The target was the archaeal ribonuclease VapC.

Target sequence: MNRYIIDAYAWIEYLRGSEAGRRVKEVLEDERYKTYTCALTIAEVVSKVAREGRDPETAYDILTSNSEIIDVDHQLSLEAGLLHAEIRKRIKDFGLADAYVLASARRIDAKILTGDPHFKDFKEAIIIR

Starting minibinder: MSKQYRNVMKQVRKSVARKGVSEEDAEEIKEKVEEFYEENKKSIAFTEDLQDYLQDLIDEALR

In silico complex, binder last:
Amino acid sequence: MNRYIIDAYAWIEYLRGSEAGRRVKEVLEDERYKTYTCALTIAEVVSKVAREGRDPETAYDILTSNSEIIDVDHQLSLEAGLLHAEIRKRIKDFGLADAYVLASARRIDAKILTGDPHFKDFKEAIIIR
Amino acid sequence: MSKQYRNVMKQVRKSVARKGVSEEDAEEIKEKVEEFYEENKKSIAFTEDLQDYLQDLIDEALR
């Protein structure tokens, strides 16, 4: 089963119905794929949607209806912190949220569906446009 | 039933439950969303249009 983690960027494109979001829609709708969302990504999307004046609870329901949620446990936090510290040696603005997404992807052997260029050099990343 | 349909109806159930819509109004909303889904499921704008439509239906049910 091919596994995808959808990051905040990809979710926002999907919610907007943009051309980049079409790739996300295809993945979410395909029975061959299993889709996941890191719990931290929910907070990012809800905050963004709310700041744009749209209903954040509807966004929450969409995320949790279309993907399996990966909770943030203590071990994931350790792994994300180690990744963040290492990656920042060469990508100074690599975010902690990005590190949680990467750690989650590695834990479950998933690809990352994202438009964030911070991921362009990672083998796990599928960059949407 | 397609994965898209199942996910849409799951979204609808969560939204109507969260907003406190009556069981009768929730069933009416589900029927309207099913019709909307069948007419619009291939549209690139489906996700955004569904969000707007579902919010309108819920707002009407709560007035």

Every structure and every effect on binding described here was predicted by computer, not measured.

## Mutant 1: Q11D, D52S

The binder's Gln11, in helix 1, lay against the target's Ile62 and hydrogen-bonded to Ser65 through backbone. Asp52, in binder helix 3, had no lasting partner. The Q11D/D52S mutation severely compromised predicted affinity, and the starting design remained the current lead. No reliable complex emerged. A charge beside hydrophobic Ile62 may have been costly, though neither substitution was isolated.

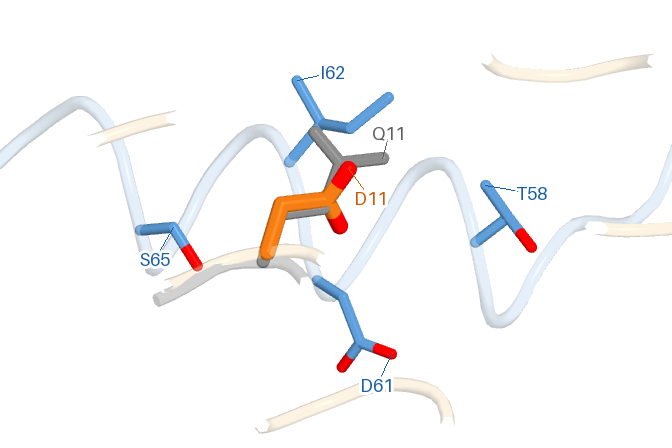
Q11D near the target's Thr58, Asp61, Ile62 and Ser65, with the old side chain gray, the new one orange and target residues blue. Dashes in these pictures mark polar contacts in a single prediction; the description keeps to bonds found in a majority of the models.

## Mutant 2: Q11A

The same binder glutamine, facing the target's Ile62 and Ser65, became alanine. Taken on its own, Q11A appeared to favor predicted binding strongly, and this mutant became the current lead. Ala11 kept both contacts, while the binder's Ile44, Thr47 and Glu48 gained packing with the target's Ser18, Leu15 and Arg54, respectively. The smaller side chain probably let the whole binder settle more snugly.

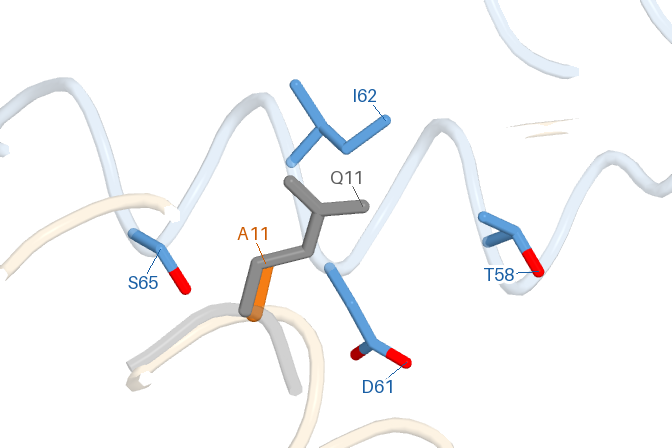
Q11A with the target's Thr58, Asp61, Ile62 and Ser65.

## Mutant 3: M1A, K19H, K41W

The binder's Met1 grazed the target's Glu31, Lys19 formed salt bridges with Asp55 and Glu57, and loop residue Lys41 made a backbone hydrogen bond to Lys25. With these substitutions, the binder was predicted to bind far less readily and could not be placed reliably. Histidine is mostly uncharged, so lost salt bridges were one plausible cause.

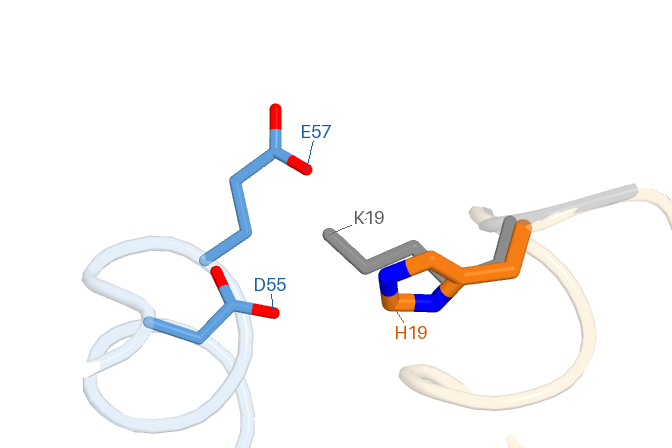
K19H, overlaid on the earlier design's pose, with the target's Asp55 and Glu57.

## Mutant 4: A11S, R18N

The binder's Ala11 met the target's Ile62 and Ser65, while Arg18 lay along Glu57 and Tyr60 and paired with Asp61. The A11S/R18N mutation greatly compromised predicted affinity. The bound arrangement was uncertain. Serine adds little bulk, whereas asparagine lacks arginine's reach and charge, so position 18 seemed the likelier cause.

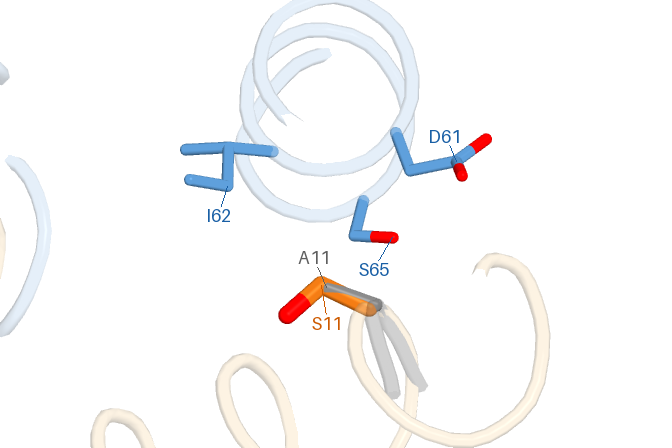
A11S with the target's Asp61, Ile62 and Ser65.

## Mutant 5: N7K, A11Y

In binder helix 1, Asn7 rested on the target's Ser65 and Asn66 and hydrogen-bonded to the latter. Ala11 met Ile62 one turn along. Together, the substitutions appeared to disfavor predicted binding strongly. No dependable docking resulted, perhaps because larger side chains on successive turns held the helices apart.

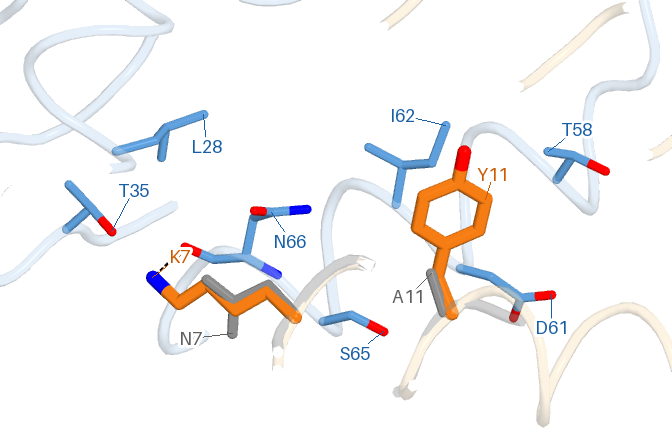
N7K and A11Y with target residues including Leu28, Ile62, Ser65 and Asn66.

## Mutant 6: A11Q, I44P, T47V

Besides Ala11 at the target's Ile62, this mutant changed the binder's loop residue Ile44, which covered Ser18, Glu19 and Arg22, and Thr47 in helix 3, which touched Leu15 and hydrogen-bonded to Tyr14. The binder was now predicted to bind much less readily.

Gln11 kept alanine's contacts, but Pro44 only brushed the target's Gly17 and Arg22. Val47 touched Tyr14 and Lys25, without the hydrogen bond or Leu15. Undoing Q11A probably hurt, and the looser loop may have added to the loss.

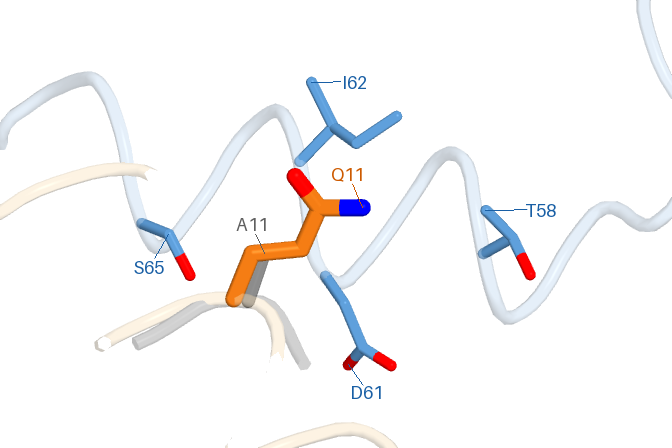
A11Q with the target's Thr58, Asp61, Ile62 and Ser65.

## Mutant 7: N7H, A11F, I44H

Rings replaced the binder's Asn7, Ala11 and Ile44, which had faced the target's Asn66, Ile62 and Ser18–Arg22 stretch, respectively. The triple mutation sharply compromised predicted affinity. His7 still bonded to the target's Asn66 and Phe11 additionally reached Asp61, but His44 retained only Arg22. The binder's Thr47 also lost its hydrogen bond to Tyr14 and its packing with Leu15, suggesting that added bulk had shifted the fit.

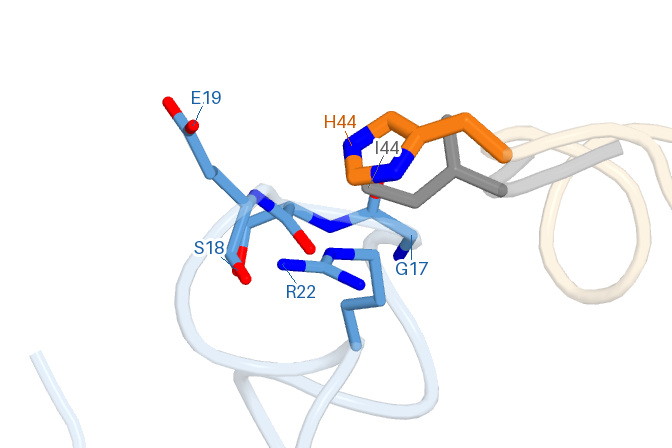
I44H with the target's Gly17, Ser18, Glu19 and Arg22.

## Mutant 8: E48Q, D52Q, L54K

In binder helix 3, Glu48 and Asp52 formed salt bridges with the target's Arg54, Glu48 also touched Arg16, and Leu54 grazed Thr58. Taken together, the substitutions appeared to disfavor predicted binding heavily. Both bridges vanished, although Lys54 gained a hydrogen bond to the target's Thr58. Removing acids and adding a base probably suited this arginine-bearing patch poorly.

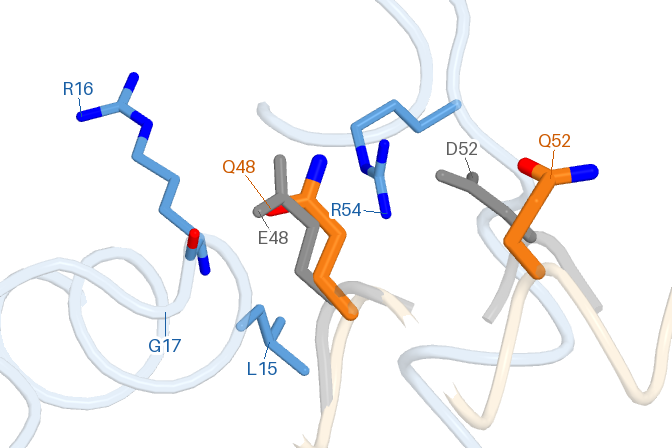
E48Q and D52Q with the target's Leu15, Arg16, Gly17 and Arg54.

## Mutant 9: K41H, T47I, Q55L

The binder's Lys41 had a backbone bond to the target's Lys25, Thr47 met Tyr14 and Leu15, and Gln55 skimmed Asp55. Carrying these substitutions, the binder was predicted to bind more readily, and it became the current lead.

His41 preserved the backbone bond, and Leu55 settled against the target's Asp55. Ile47 gave up threonine's hydrogen bond but spanned the target's Tyr14, Leu15 and Ile62. Fuller coverage of that hydrophobic patch was a likely benefit, though no substitution was tested alone.

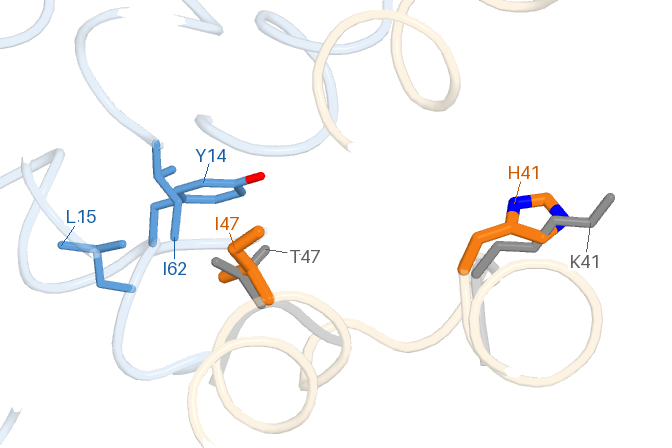
T47I and K41H, with the target's Tyr14, Leu15 and Ile62.

## Mutant 10: I44K

The binder's Ile44 lay across the target's Ser18, Glu19 and Arg22. The I44K mutation compromised predicted affinity. Lys44 formed a salt bridge with the target's Glu19 but lost the packing, and the binder's His41 lost its bond to Lys25. An exposed ion pair competes with water and apparently could not replace a close nonpolar fit.

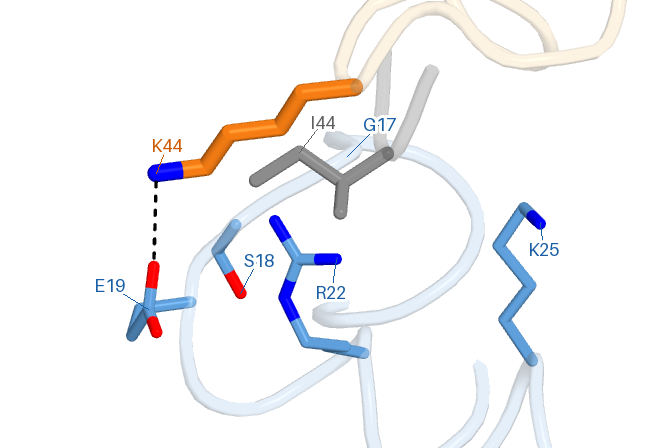
I44K with the target's Gly17, Ser18, Glu19, Arg22 and Lys25.

## Mutant 11: K10D, D52A, L55Y

The binder's Lys10 leaned on the target's Ser65, Asp52 paired with Arg54, and Leu55 touched Asp55. As a set, the substitutions appeared roughly binding-neutral in the predictions, and the current lead was kept. Asp10 added a hydrogen bond to the target's Ser65, Ala52 lost the salt bridge, and Tyr55 made only glancing contact. Either these positions were tolerant or gains offset losses.

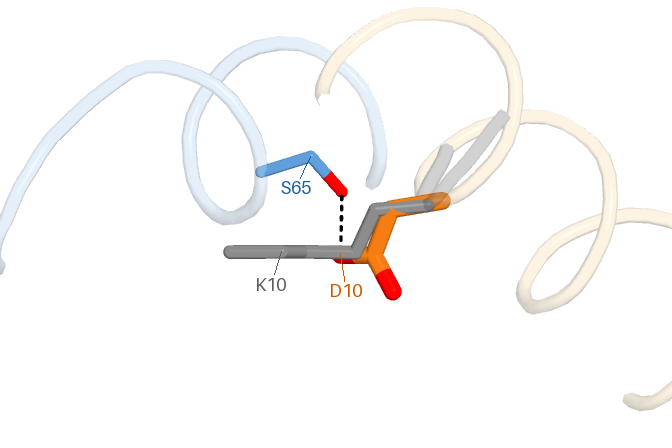
K10D with the target's Ser65.

## Mutant 12: N7W, H41W

The binder's Asn7 met the target's Ser65 and Asn66, and His41 bonded through backbone to Lys25. With tryptophan at both positions, the binder was expected to bind far less readily. Yet the hydrogen bonds survived, and Trp7 newly reached the target's Tyr14 and Ile62 while leaving Ser65. The contacts did not explain so large a loss, though crowding was possible.

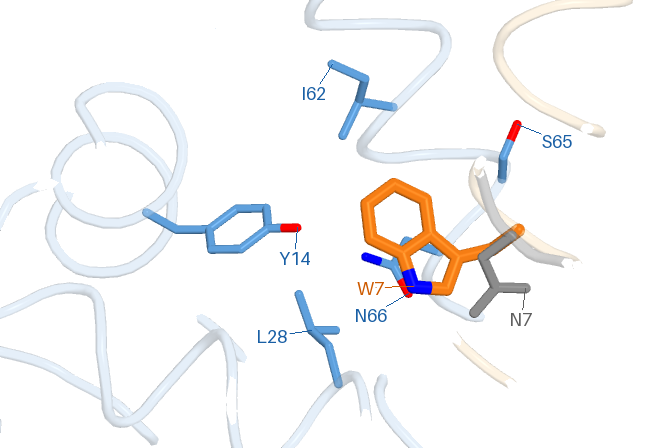
N7W with the target's Tyr14, Leu28, Ile62, Ser65 and Asn66.

## Mutant 13: S2A, N7L

The binder's Ser2 brushed the target's Glu31, and Asn7 hydrogen-bonded to Asn66 beside Ser65. The S2A/N7L mutation greatly compromised predicted affinity. Ala2 had no stable partner, Leu7 kept only packing with the target's Asn66, and the binder's Lys3 lost a backbone bond to Glu31. Since histidine and tryptophan had kept the Asn66 bond in mutants that also fared poorly, position 7 may have needed compactness as well as polarity.

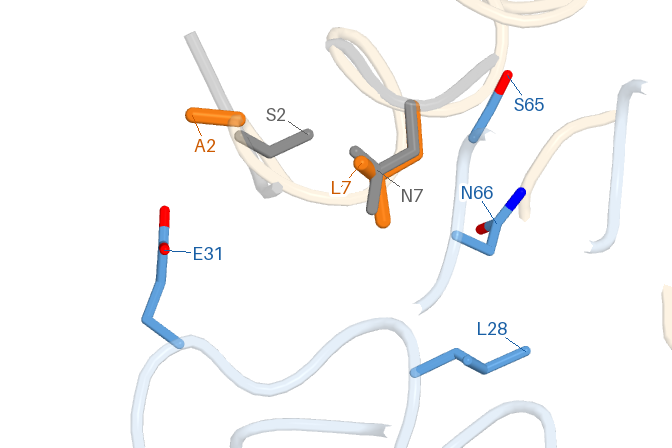
N7L and S2A with the target's Leu28, Glu31, Ser65 and Asn66.

## Mutant 14: R18N

The binder's Arg18 stretched along the target's Glu57 and Tyr60 and formed a salt bridge with Asp61. Taken on its own, R18N appeared to disfavor predicted binding strongly. Asn18 managed only a hydrogen bond to the target's Asp61. This acidic surface seemed to need arginine's length and charge, and their loss could by itself have accounted for mutant 4.

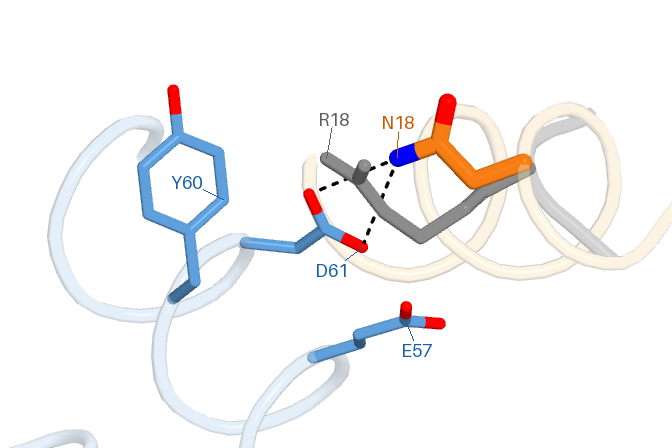
R18N with the target's Glu57, Tyr60 and Asp61.

## Mutant 15: R6H, H41F, L55V

The binder's Arg6 paired with the target's Glu31, His41 bonded to Lys25, and Leu55 touched Asp55. After these substitutions, the binder was predicted to bind less readily. Phe41 and Val55 kept their predecessors' contacts, but His6 disengaged. The binder's Lys3 also lost some contacts and Lys19 its bridge to Asp55, so a weaker hold at both ends of helix 1 may have been responsible.

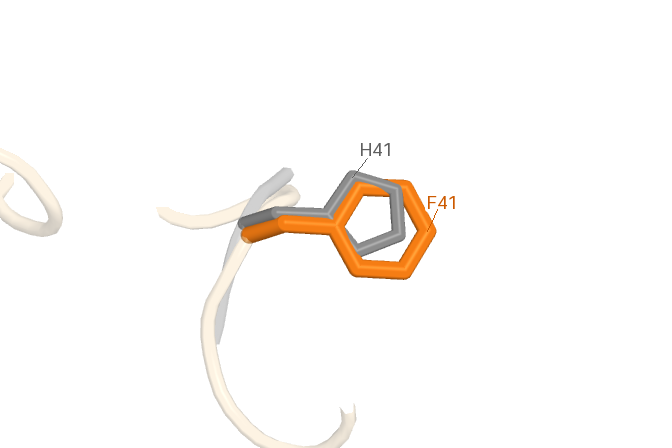
H41F, with no target residue near enough to be drawn.

## Mutant 16: Q4A, V8A

In binder helix 1, Gln4 touched and hydrogen-bonded to the target's Glu29, while Val8 had no persistent partner. The Q4A/V8A mutation boosted predicted affinity, giving a new current lead.

Ala4 kept only the packing, and Ala8 stayed out of contact. The binder's Lys3 lost some packing, and Arg6 lost its bridge to the target's Glu31. The contacts therefore did not explain the gain, although alanine's strong preference for helices may have helped.

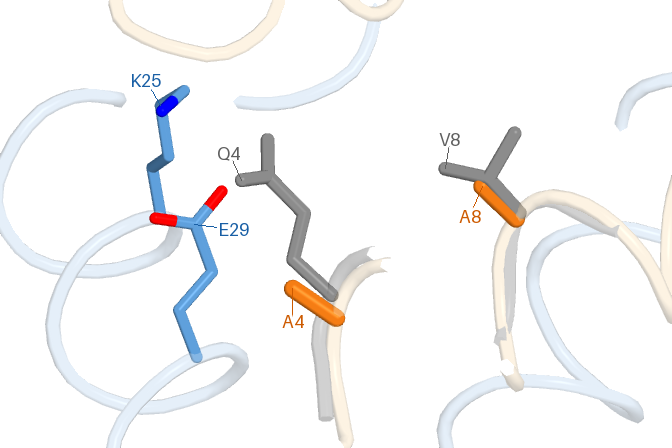
Q4A and V8A with the target's Lys25 and Glu29.

## Mutant 17: S15E

The binder's Ser15, in helix 1, hydrogen-bonded to the target's Asp61. By itself, S15E appeared to disfavor predicted binding severely. No credible bound position was found. Glutamate probably brought both excess bulk and charge repulsion to the target's cluster of Asp55, Glu57 and Asp61.

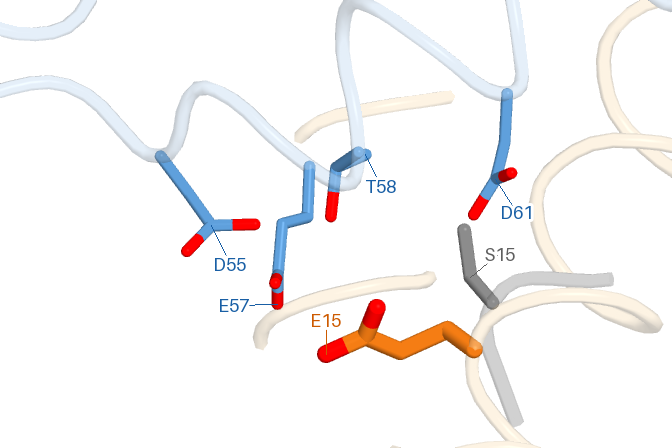
S15E, overlaid on the earlier design's pose, with the target's Asp55, Glu57, Thr58 and Asp61.

## Mutant 18: S2L, H41D, Q51R

The binder's Ser2 skimmed the target's Glu31 and His41 bonded to Lys25. Gln51, in helix 3, hydrogen-bonded to the backbone of the target's Leu15 and lay against Ile62. The substituted binder was predicted to bind far less readily, and its placement was unresolved. Arginine may have been too long for glutamine's niche and repelled by the target's Arg54, but the other substitutions could have contributed.

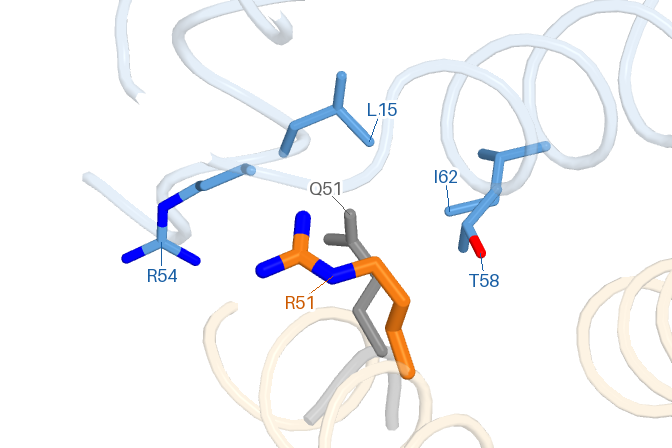
Q51R with the target's Leu15, Arg54, Thr58 and Ile62.

## Mutant 19: K19Y, D52E

The binder's Lys19 formed salt bridges with the target's Asp55 and Glu57, and Asp52 with Arg54. The K19Y/D52E mutation compromised predicted affinity. Tyr19 offered only a hydrogen bond to the target's Asp55, Glu52 found no lasting partner, and the binder's Gln51 lost Leu15 and Ile62. Because mutant 11 had tolerated losing the Asp52 bridge, the missing charge at position 19 seemed the likelier cause.

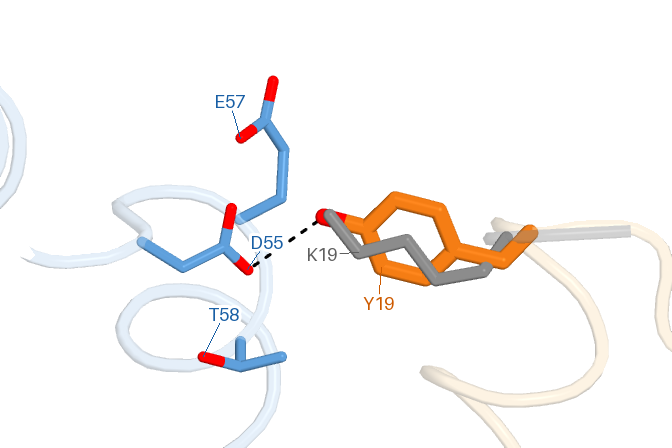
K19Y with the target's Asp55, Glu57 and Thr58.

## What the target wants

The best design was mutant 16, which carried Q4A, V8A, Q11A, K41H, T47I and Q55L. It had a confidently modelled interface and was predicted to bind far better than the starting design.

Final sequence: MSKAYRNAMKAVRKSVARKGVSEEDAEEIKEKVEEFYEENHKSIAFIEDLQDYLLDLIDEALR

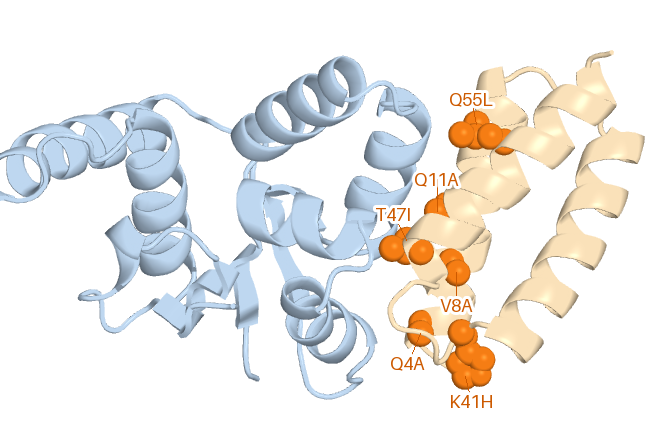
The final complex, with the target pale blue, the binder pale orange and side chains that differ from the start as orange spheres.

In binder helix 1, the predictions favored compact residues facing the target's Asp61–Asn66 stretch: Asn7, Ser15 and especially Ala11. They also favored long, positive side chains, Arg18 and probably Lys19, against the target's Asp55, Glu57 and Asp61. The binder's Lys3 gripped the target backbone around Leu28–Tyr33 but was never varied.

Beyond that helix, the predictions favored nonpolar packing by the binder's Ile44 over the target's Gly17–Arg22 stretch and, probably, by Ile47 over Tyr14, Leu15 and Ile62. The better designs also kept Gln51 at the target's Leu15 backbone and Glu48 near its arginines, although that evidence came from combined substitutions.

The changes to avoid, according to the predictions, were added bulk at binder positions 7 and 11, an acid at 15, lost charge at 18 or 19, and trading the packing at 44 for a salt bridge.